Researcher: The binder covers a hydrophobic helix face and the neighbouring strands and loops of a DUF1659 domain-containing protein from Tetragenococcus. It is an antibody Fv, with chains H: and L: numbered sequentially; unprefixed residues are the target's.

Target: MKNLENTKLTVELSQPGEDKTIKKNFNDVISEPNEAAVLALGETMANLAPAENELALVTEKVEYSHVQDAEEIVE

Starting design: VH: QVQLVQSGAEVKKPGASVKVSCKASGYTSTNAFMHWVRQAPGQGLEWMGETFLDYGILTYNEKFKGKATMTRDTSTSTAYMELSSLRSEDTAVYYCTIIIYGPEMSSYWGQGTLVTVSS VL: DIVMTQTPLSLSVTPGQPASISCRSSQSVQLFEGVQMLEWYLQKPGQSPKLLIYKGSNRASGVPDRFSGSGSGTDFTLKISRVEAEDVGVYYCFQDLESPATFGQGTKLEIK

Predicted complex (target, then binder):
């Protein structure tokens, strides 16, 4: 049995002239968001600053477990 | 004008479930997040989770996974939070709130819904 | 989880006097330079919370200029330059940088 355990979204933001991206994490996302939703999330975070920040990318990390199908609870 | 109107108070027995509604009107922004916050009697505020409203991205506080289920009906502009397997510790006022993110931020709160769990 | 610690937890102030409330986070709440994911809320007796300060130092719309927020990273302060009777309630700091978002324990302000 395959179980969805966790989805994590990491929004990466860049500023002109900066080498490192800034990361904002959304842990424990329940659903499988579509690409439009994920990119809209990223743009919303980019627009938090009065200065111009840009969305570099959003990383989606999905964790599944594979559990053996058992007919009973074993003690 | 953004307004959030929540369903009325509920009295429940342990083991039951309850579904709190939050009808949102007056917002037009696509960068709105709805948060659910609880406040036990005489206690502080506790964050339960959030929904990116127009896009449906749901993030839960791990403490409330399996206890709380947040849903929405976009046709009625109504969000819901269902609490299952209620215990006396779930007695609290439950708030919905919308935060609009941007260069300027704004916040709007529902009036709160008291859920009382007692034998 | 980022723990938000407020001091004092209770404050009794004569009308017209200043008040200061500290909020300390266990980790930085800075998203990037100039953006602190920290808010201050006031919950007046019998009411829902209302936003006072966002991004550490910006007054929300309609908030009197006697309220000011300052700080960055892990140390934040809410100041009221001249306390009025209508300022009674519980003040909460709130971080929304990292999930779960978290509130401080609250600071109850009373008039003496």
């Amino acid at each position: 049995m395959k179980n969805l355990e966790n989805t994590k979204l990491t929004v990466e933001l860049s500023q002109p002239g900066e080498d490192k991206t800034i990361k904002k994490n959304f842990n424990d996302v329940i659903s499988e968001p579509n690409e439009a939703a994920v990119l809209a999330l990223g743009e919303t975070m980019a627009n938090l600053a009065p200065a111009e920040n840009e969305l570099a990318l959003v990383t989606e990390k999905v964790e599944y477990s594979h559990v053996q199908d058992a007919e009973e609870i074993v003690e | 004008q953004v307004q959030l109107v929540q369903s009325g108070a509920e009295v429940k027995k342990p083991g039951a479930s309850v579904k709190v509604s939050c009808k949102a009107s007056g917002y037009t922004s696509t960068n709105a997040f709805m948060h659910w916050v609880r406040q036990a009697p005489g206690q502080g505020l506790e964050w339960m989770g959030e929904t990116f409203l127009d896009y449906g991205i749901l993030t839960y506080n791990e403490k409330f996974k399996g206890k709380a289920t947040m849903t929405r009906d976009t046709s009625t502009s109504t969000a819901y939070m269902e609490l299952s397997s209620l215990r006396s510790e779930d007695t609290a006022v439950y708030y919905c709130t919308i935060i609009i993110y941007g260069p300027e931020m704004s916040s709007y709160w529902g009036q709160g819904t008291l859920v009382t769990v007692s034998s | 989880d980022i723990v938000m610690t407020q001091t004092p937890l209770s404050l009794s102030v004569t009308p017209g006097q200043p008040a200061s409330i500290s909020c300390r986070s266990s980790q930085s709440v800075q998203l990037f330079e100039g953006v602190q994911m920290l808010e201050w809320y006031l919950q007046k007796p019998g009411q829902s919370p209302k936003l006072l300060i966002y991004k550490g130092s910006n007054r929300a719309s309609g908030v009197p200029d006697r309220f000011s927020g300052s700080g960055s990273g892990t140390d934040f302060t809410l100041k009221i330059s001249r306390v009025e009777a209508e300022d009674v309630g519980v003040y909460y700091c709130f971080q929304d940088l990292e999930s779960p978002a978290t509130f401080g324990q609250g600071t109850k302000l009373e008039i003496k």

Modeller: Every structure and binding outcome here is computed, not measured.

Researcher: Tell me if H:Y101G, L:F32L and L:S99T together compromise binding.

Modeller: Yes, predicted binding is compromised, so the start remains the reference. H:Tyr101 met Leu48, L:Phe32 met Leu13, Ile22, Ala49 and Asn53, and L:Ser99 grazed Asn27. The variant cannot be placed reliably, so contacts offer no explanation.

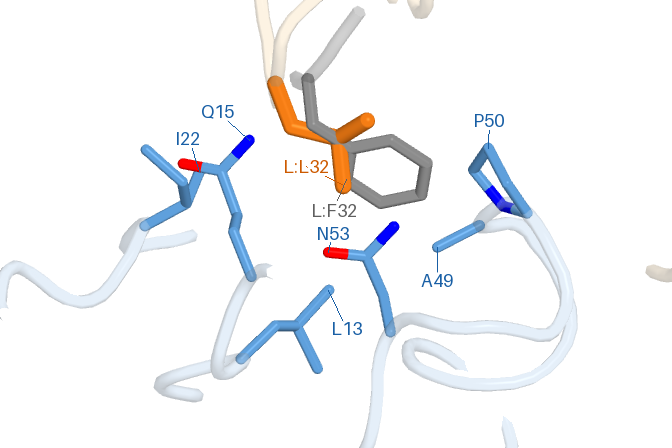
L:F32L near Leu13, Ile22 and Ala49, with old side chains gray, new ones orange and target residues blue. These views use one predicted model apiece and draw its polar contacts as dashes; the text goes by what most predictions agree on, which may be fewer bonds.

Researcher: Would you expect L:F32G alone to help this binder engage the target?

Modeller: Yes, the predicted gain is large, making this the reference. Without the ring, this CDR-L1 position only brushes Ile22, Pro50 and Asn53, while H:Met105 reaches Leu48. Glycine may relieve crowding or let the loop bend more favourably.

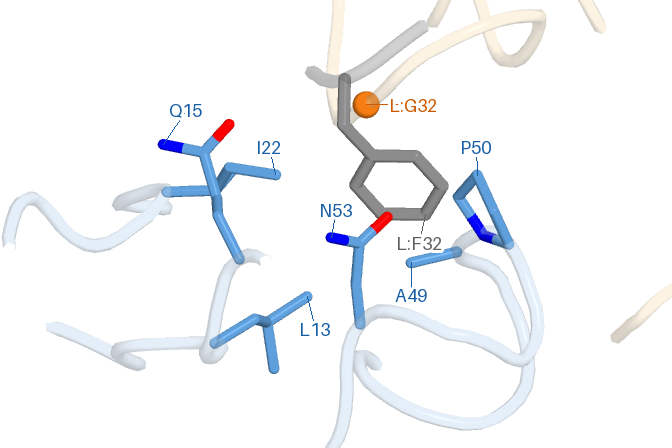
L:F32G near Ile22, Pro50 and Asn53.

Researcher: Does L:M37F disrupt association?

Modeller: Yes, predicted association weakens, and the reference stays. The CDR-L1 ring adds Lys24 to methionine's Leu48 contact, but H:Met105 and L:Lys55 lose Leu48, including a hydrogen bond to its backbone. In this setting, the ring may displace its neighbours.

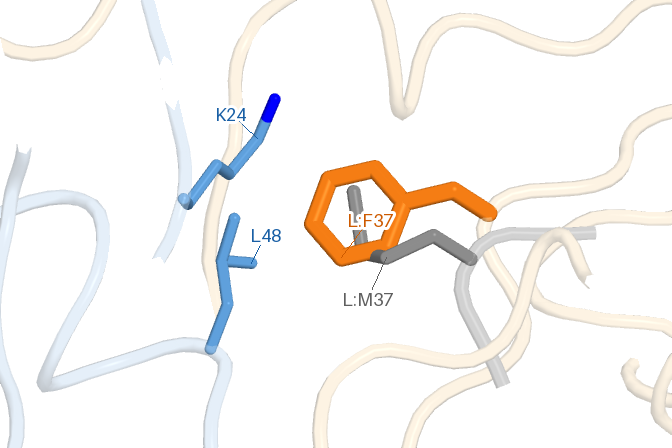
L:M37F beside Lys24 and Leu48.

Researcher: Sort H:I57L into stronger binder, weaker binder or no change.

Modeller: Essentially no predicted change, so it is not kept. In CDR-H2, leucine retains Leu9, Val29 and Leu41 but loses Pro33 and Ala37. Nearby hydrogen bonds to Ser31 disappear, perhaps offset by a new backbone bond between L:Ser99 and Asn25.

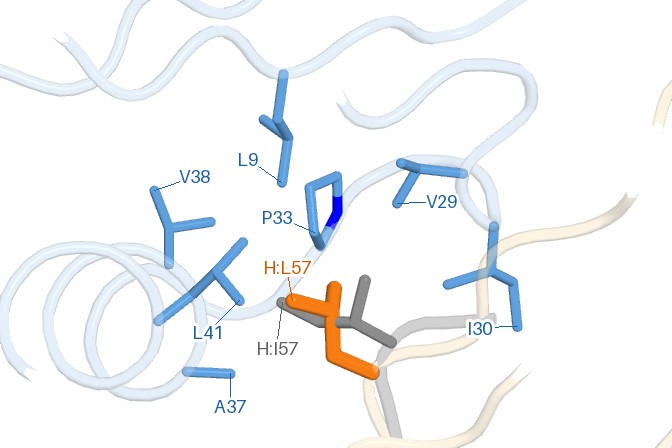
H:I57L among Leu9, Val29 and Leu41.

Researcher: Tell me if L:L31I with L:V35N compromises binding.

Modeller: Yes, severely in the prediction, and both are dropped. L:Ile31 adds Leu13 and Met45 to leucine's Lys24, Leu48 and Ala49. L:Asn35 keeps valine's Ala49 and Pro50 and bonds to the Leu48 backbone, while L:Lys55 loses its bond there. Putting an amide against nonpolar surface may cost more than the added contacts repay.

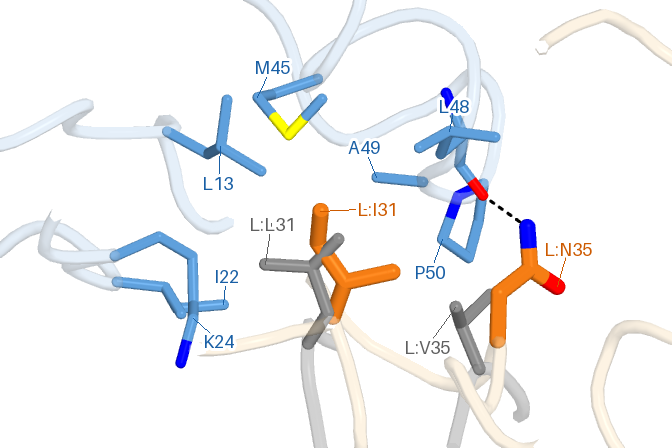
L:L31I and L:V35N around Met45, Leu48 and Ala49.

Researcher: Would you expect H:F52L to help engagement?

Modeller: No, it is predicted to hinder it, so the phenylalanine stays. Both side chains touch Ala40 and Leu41, but neighbouring CDR-H2 residues lose Val29 and Ser31. The broader ring may cover the helix better and brace the loop.

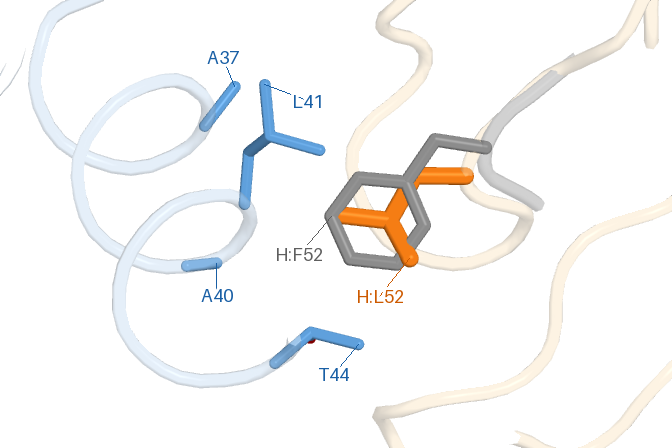
H:F52L against Ala40 and Leu41.

Researcher: Do H:I57F, H:Y101V and L:K55Y disrupt association?

Modeller: Yes, predicted association falls sharply, and none is kept. H:Phe57 loses Ala37. H:Val101 and L:Tyr55 still touch Leu48, but the lysine's hydrogen bond is gone, as is H:Asn31's contact with Thr44. No single mutation can be blamed.

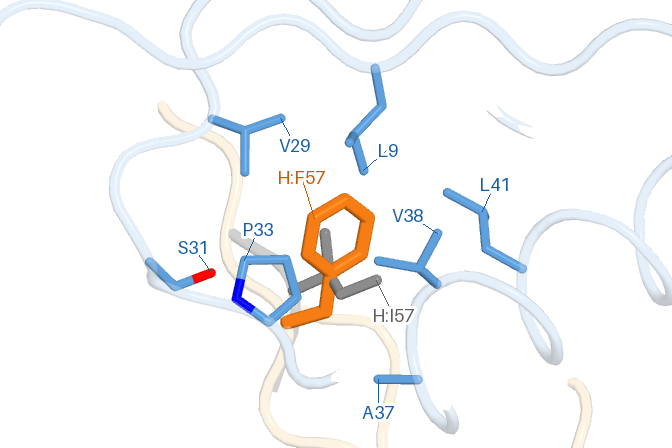
H:I57F near Leu9, Pro33 and Leu41.

Researcher: Which bin for L:G32P: stronger, weaker or no change?

Modeller: A much weaker predicted binder, so glycine stays. Glycine skimmed Ile22, Pro50 and Asn53; with proline, no dependable pose emerges. Its ring restricts the backbone and may forbid the shape CDR-L1 needs.

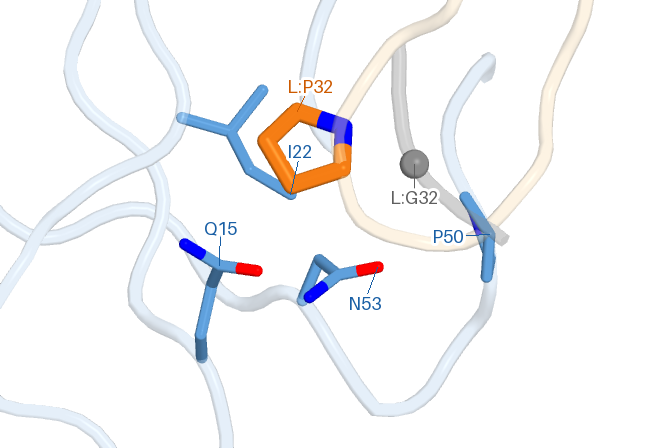
L:G32P laid onto the reference's pose, near Ile22, Pro50 and Asn53.

Researcher: Tell me if L:L31W, L:E33P and L:D96N compromise binding.

Modeller: They don't; they strengthen predicted binding and join the reference. L:Trp31 keeps leucine's partners, adds Val11, Leu13, Ile22, Lys23 and Met45, and hydrogen-bonds to the Met45 backbone, apparently filling the space between strands and helix. L:Pro33 removes a negative charge near Glu52, while L:Asn96 preserves the backbone-mediated bond to Lys24. Credit belongs to the set.

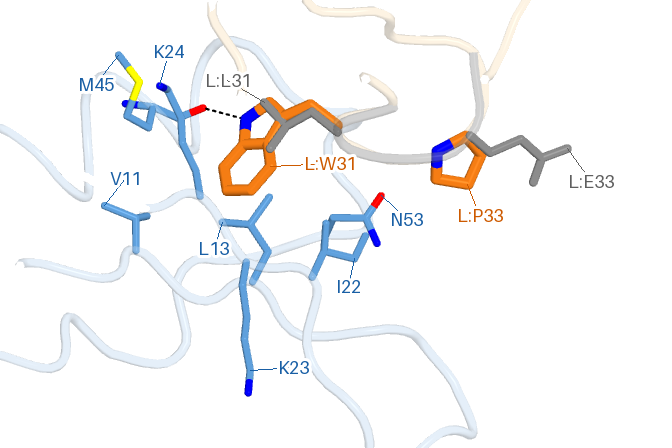
L:L31W and L:E33P near Val11, Leu13, Met45 and Asn53.

Researcher: Would you expect H:N31S with L:V35E to help?

Modeller: No, they should hinder modelled engagement, and the reference stands. H:Ser31 grazes Thr44 as asparagine did, and L:Glu35 keeps valine's Ala49 and Pro50. The contacts don't explain the loss, though a charge may sit poorly on that nonpolar patch.

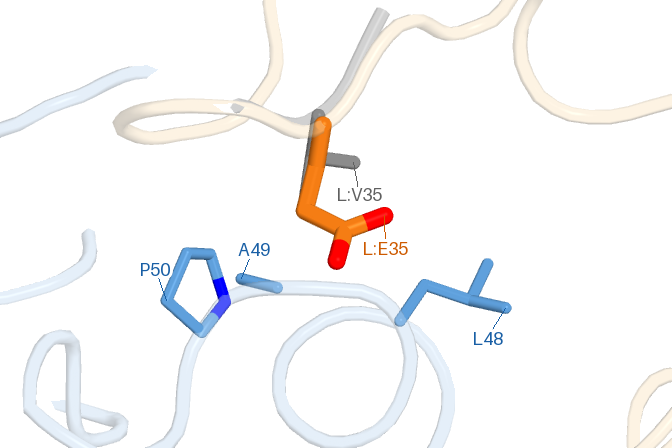
L:V35E beside Ala49 and Pro50.

Researcher: Do L:V29L, L:W31L and L:E98Q disrupt association?

Modeller: Yes, predicted association suffers, so all are discarded. Position L:29 stays clear of the target, and L:Gln98 touches Asn25 without glutamate's hydrogen bond. L:Leu31 retains only Leu13 and Leu48 of tryptophan's partners, adding a bond to Asn53. That suggests the large ring matters, without isolating it.

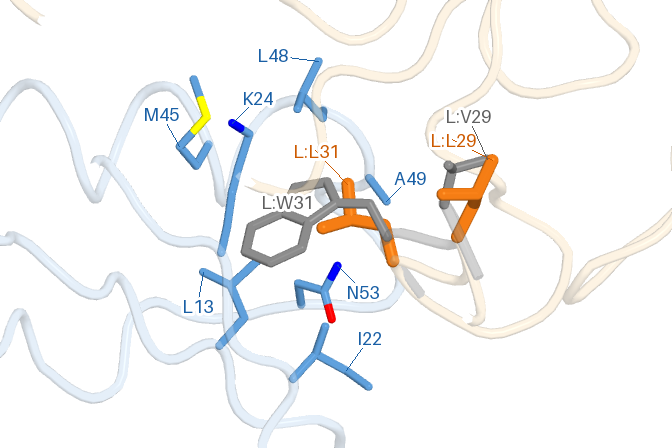
L:W31L and L:V29L, with Leu13, Met45 and Leu48.

Researcher: Sort L:M37F on the current reference: stronger, weaker or no change?

Modeller: A stronger predicted binder, and it becomes the reference. The ring again adds Lys24 to Leu48, but now L:Lys55 holds on and H:Asn31 gains a hydrogen bond to Thr44, though L:Val35 loses Ala49. The earlier drop came before L:L31W, L:E33P and L:D96N, so this mutation's value depends on its surroundings.

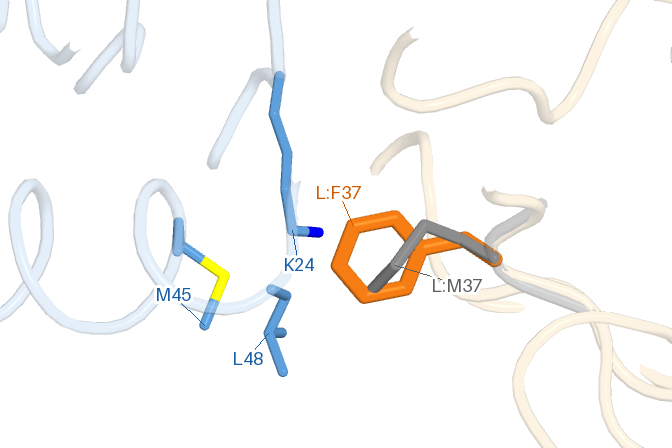
L:M37F near Lys24, Met45 and Leu48.

Researcher: Tell me if H:F33R, H:Y101D and L:G32S compromise binding.

Modeller: Yes, predicted binding drops steeply, and none is retained. H:Arg33 loses phenylalanine's hold on Leu41 and Met45, and H:Asp101 keeps Leu48 but loses Met45. L:Ser32 makes only glancing contacts, as glycine did. Replacing aromatic rings with charges on a hydrophobic helix is a plausible cause.

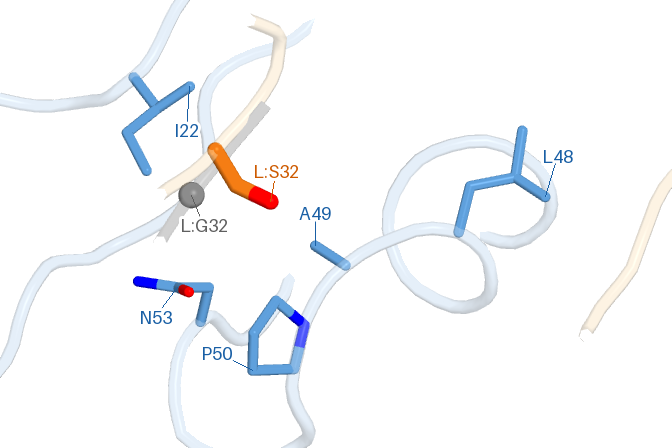
L:G32S near Ile22, Ala49 and Pro50.

Researcher: Would you expect L:S99T alone to help?

Modeller: No, predicted engagement seems unaffected, so serine stays. In CDR-L3, threonine preserves the bonds to Asn25 and Asn27, adds another to Asn27 and touches Phe26. L:Glu98 loses its bond to Asn25, perhaps cancelling the gain.

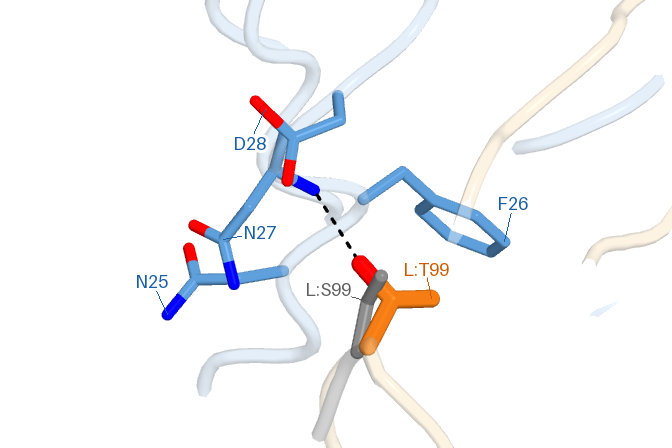
L:S99T beside Asn25, Phe26 and Asn27.

Researcher: Do H:L58K, L:F37Y and L:S99D disrupt association?

Modeller: Yes, the predicted loss is large, and the reference holds. H:Lys58 keeps the backbone pairing with Ile30 but loses leucine's packing there and the Ser31 bond. L:Tyr37 adds Met45 as H:Phe33 and H:Tyr101 lose it. L:Asp99 still bonds to Asn27 but gives up pairing with Asn25. Any of these could contribute.

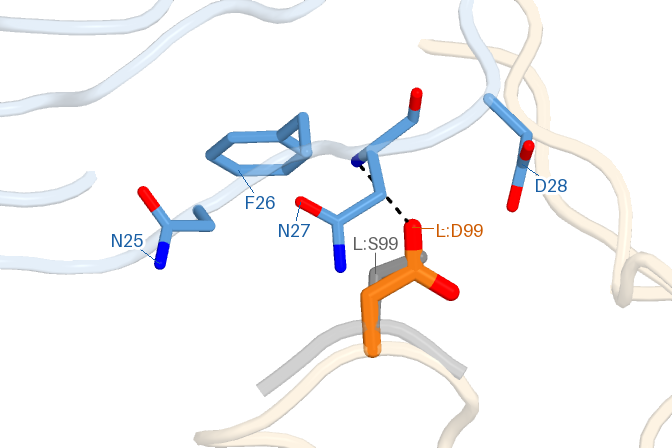
L:S99D near Asn25, Asn27 and Asp28.

Researcher: And L:Q30Y with L:E98S: stronger, weaker or no change?

Modeller: Stronger in the prediction, and both are kept. L:Tyr30 rests against Ile22, which glutamine only skimmed. L:Ser98 keeps glutamate's bond to Asn27 and releases Asn25, which gains a backbone bond with L:Leu97. Better hydrophobic cover and strand pairing may both help.

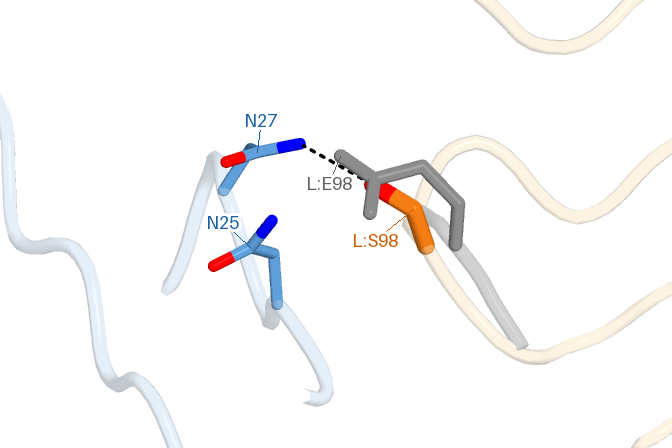
L:E98S beside Asn25 and Asn27.

Researcher: Which design is best overall?

Modeller: This latest reference, predicted to bind far better than the start, with a confidently modelled interface. It carries L:Q30Y, L:L31W, L:F32G, L:E33P, L:M37F, L:D96N and L:E98S.

Final design: VH: QVQLVQSGAEVKKPGASVKVSCKASGYTSTNAFMHWVRQAPGQGLEWMGETFLDYGILTYNEKFKGKATMTRDTSTSTAYMELSSLRSEDTAVYYCTIIIYGPEMSSYWGQGTLVTVSS VL: DIVMTQTPLSLSVTPGQPASISCRSSQSVYWGPGVQFLEWYLQKPGQSPKLLIYKGSNRASGVPDRFSGSGSGTDFTLKISRVEAEDVGVYYCFQNLSSPATFGQGTKLEIK

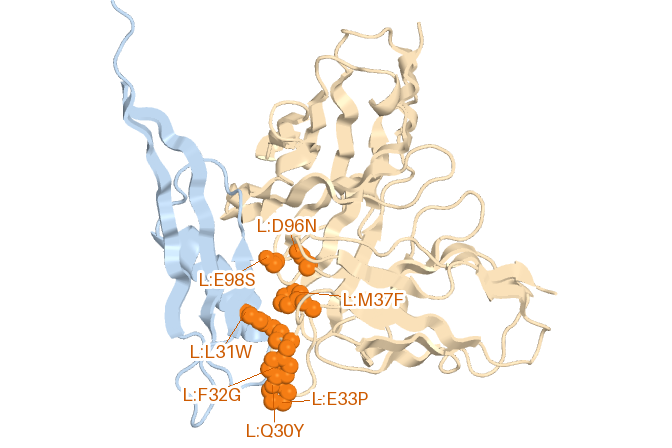
The final complex, with the target pale blue, the binder pale orange and changed side chains as orange spheres.

Researcher: What does this target want from a binder?

Modeller: The predictions favour aromatic cover along the helix from Ala40 to Leu48, supplied by H:Phe33, H:Phe52 and H:Tyr101, with isoleucine or leucine at H:57 by Leu9 and Val29. In CDR-L1, they favour tryptophan at L:31 between strands and helix, flexible glycine at L:32, and phenylalanine at L:37 once the surrounding mutations are present.

Polar contacts complete the modelled interface: CDR-L3 bonds along Lys24 to Asn27, with serine or threonine at L:99, H:Leu58 and H:Tyr60 pair with the backbone of Ile30 and Asp28, and L:Lys55 bonds to the Leu48 backbone.

The predictions argue against phenylalanine or proline at L:32 and leucine at H:52. Less certainly, since those mutations came in groups, they advise avoiding polar residues at L:35 and charges against the hydrophobic helix.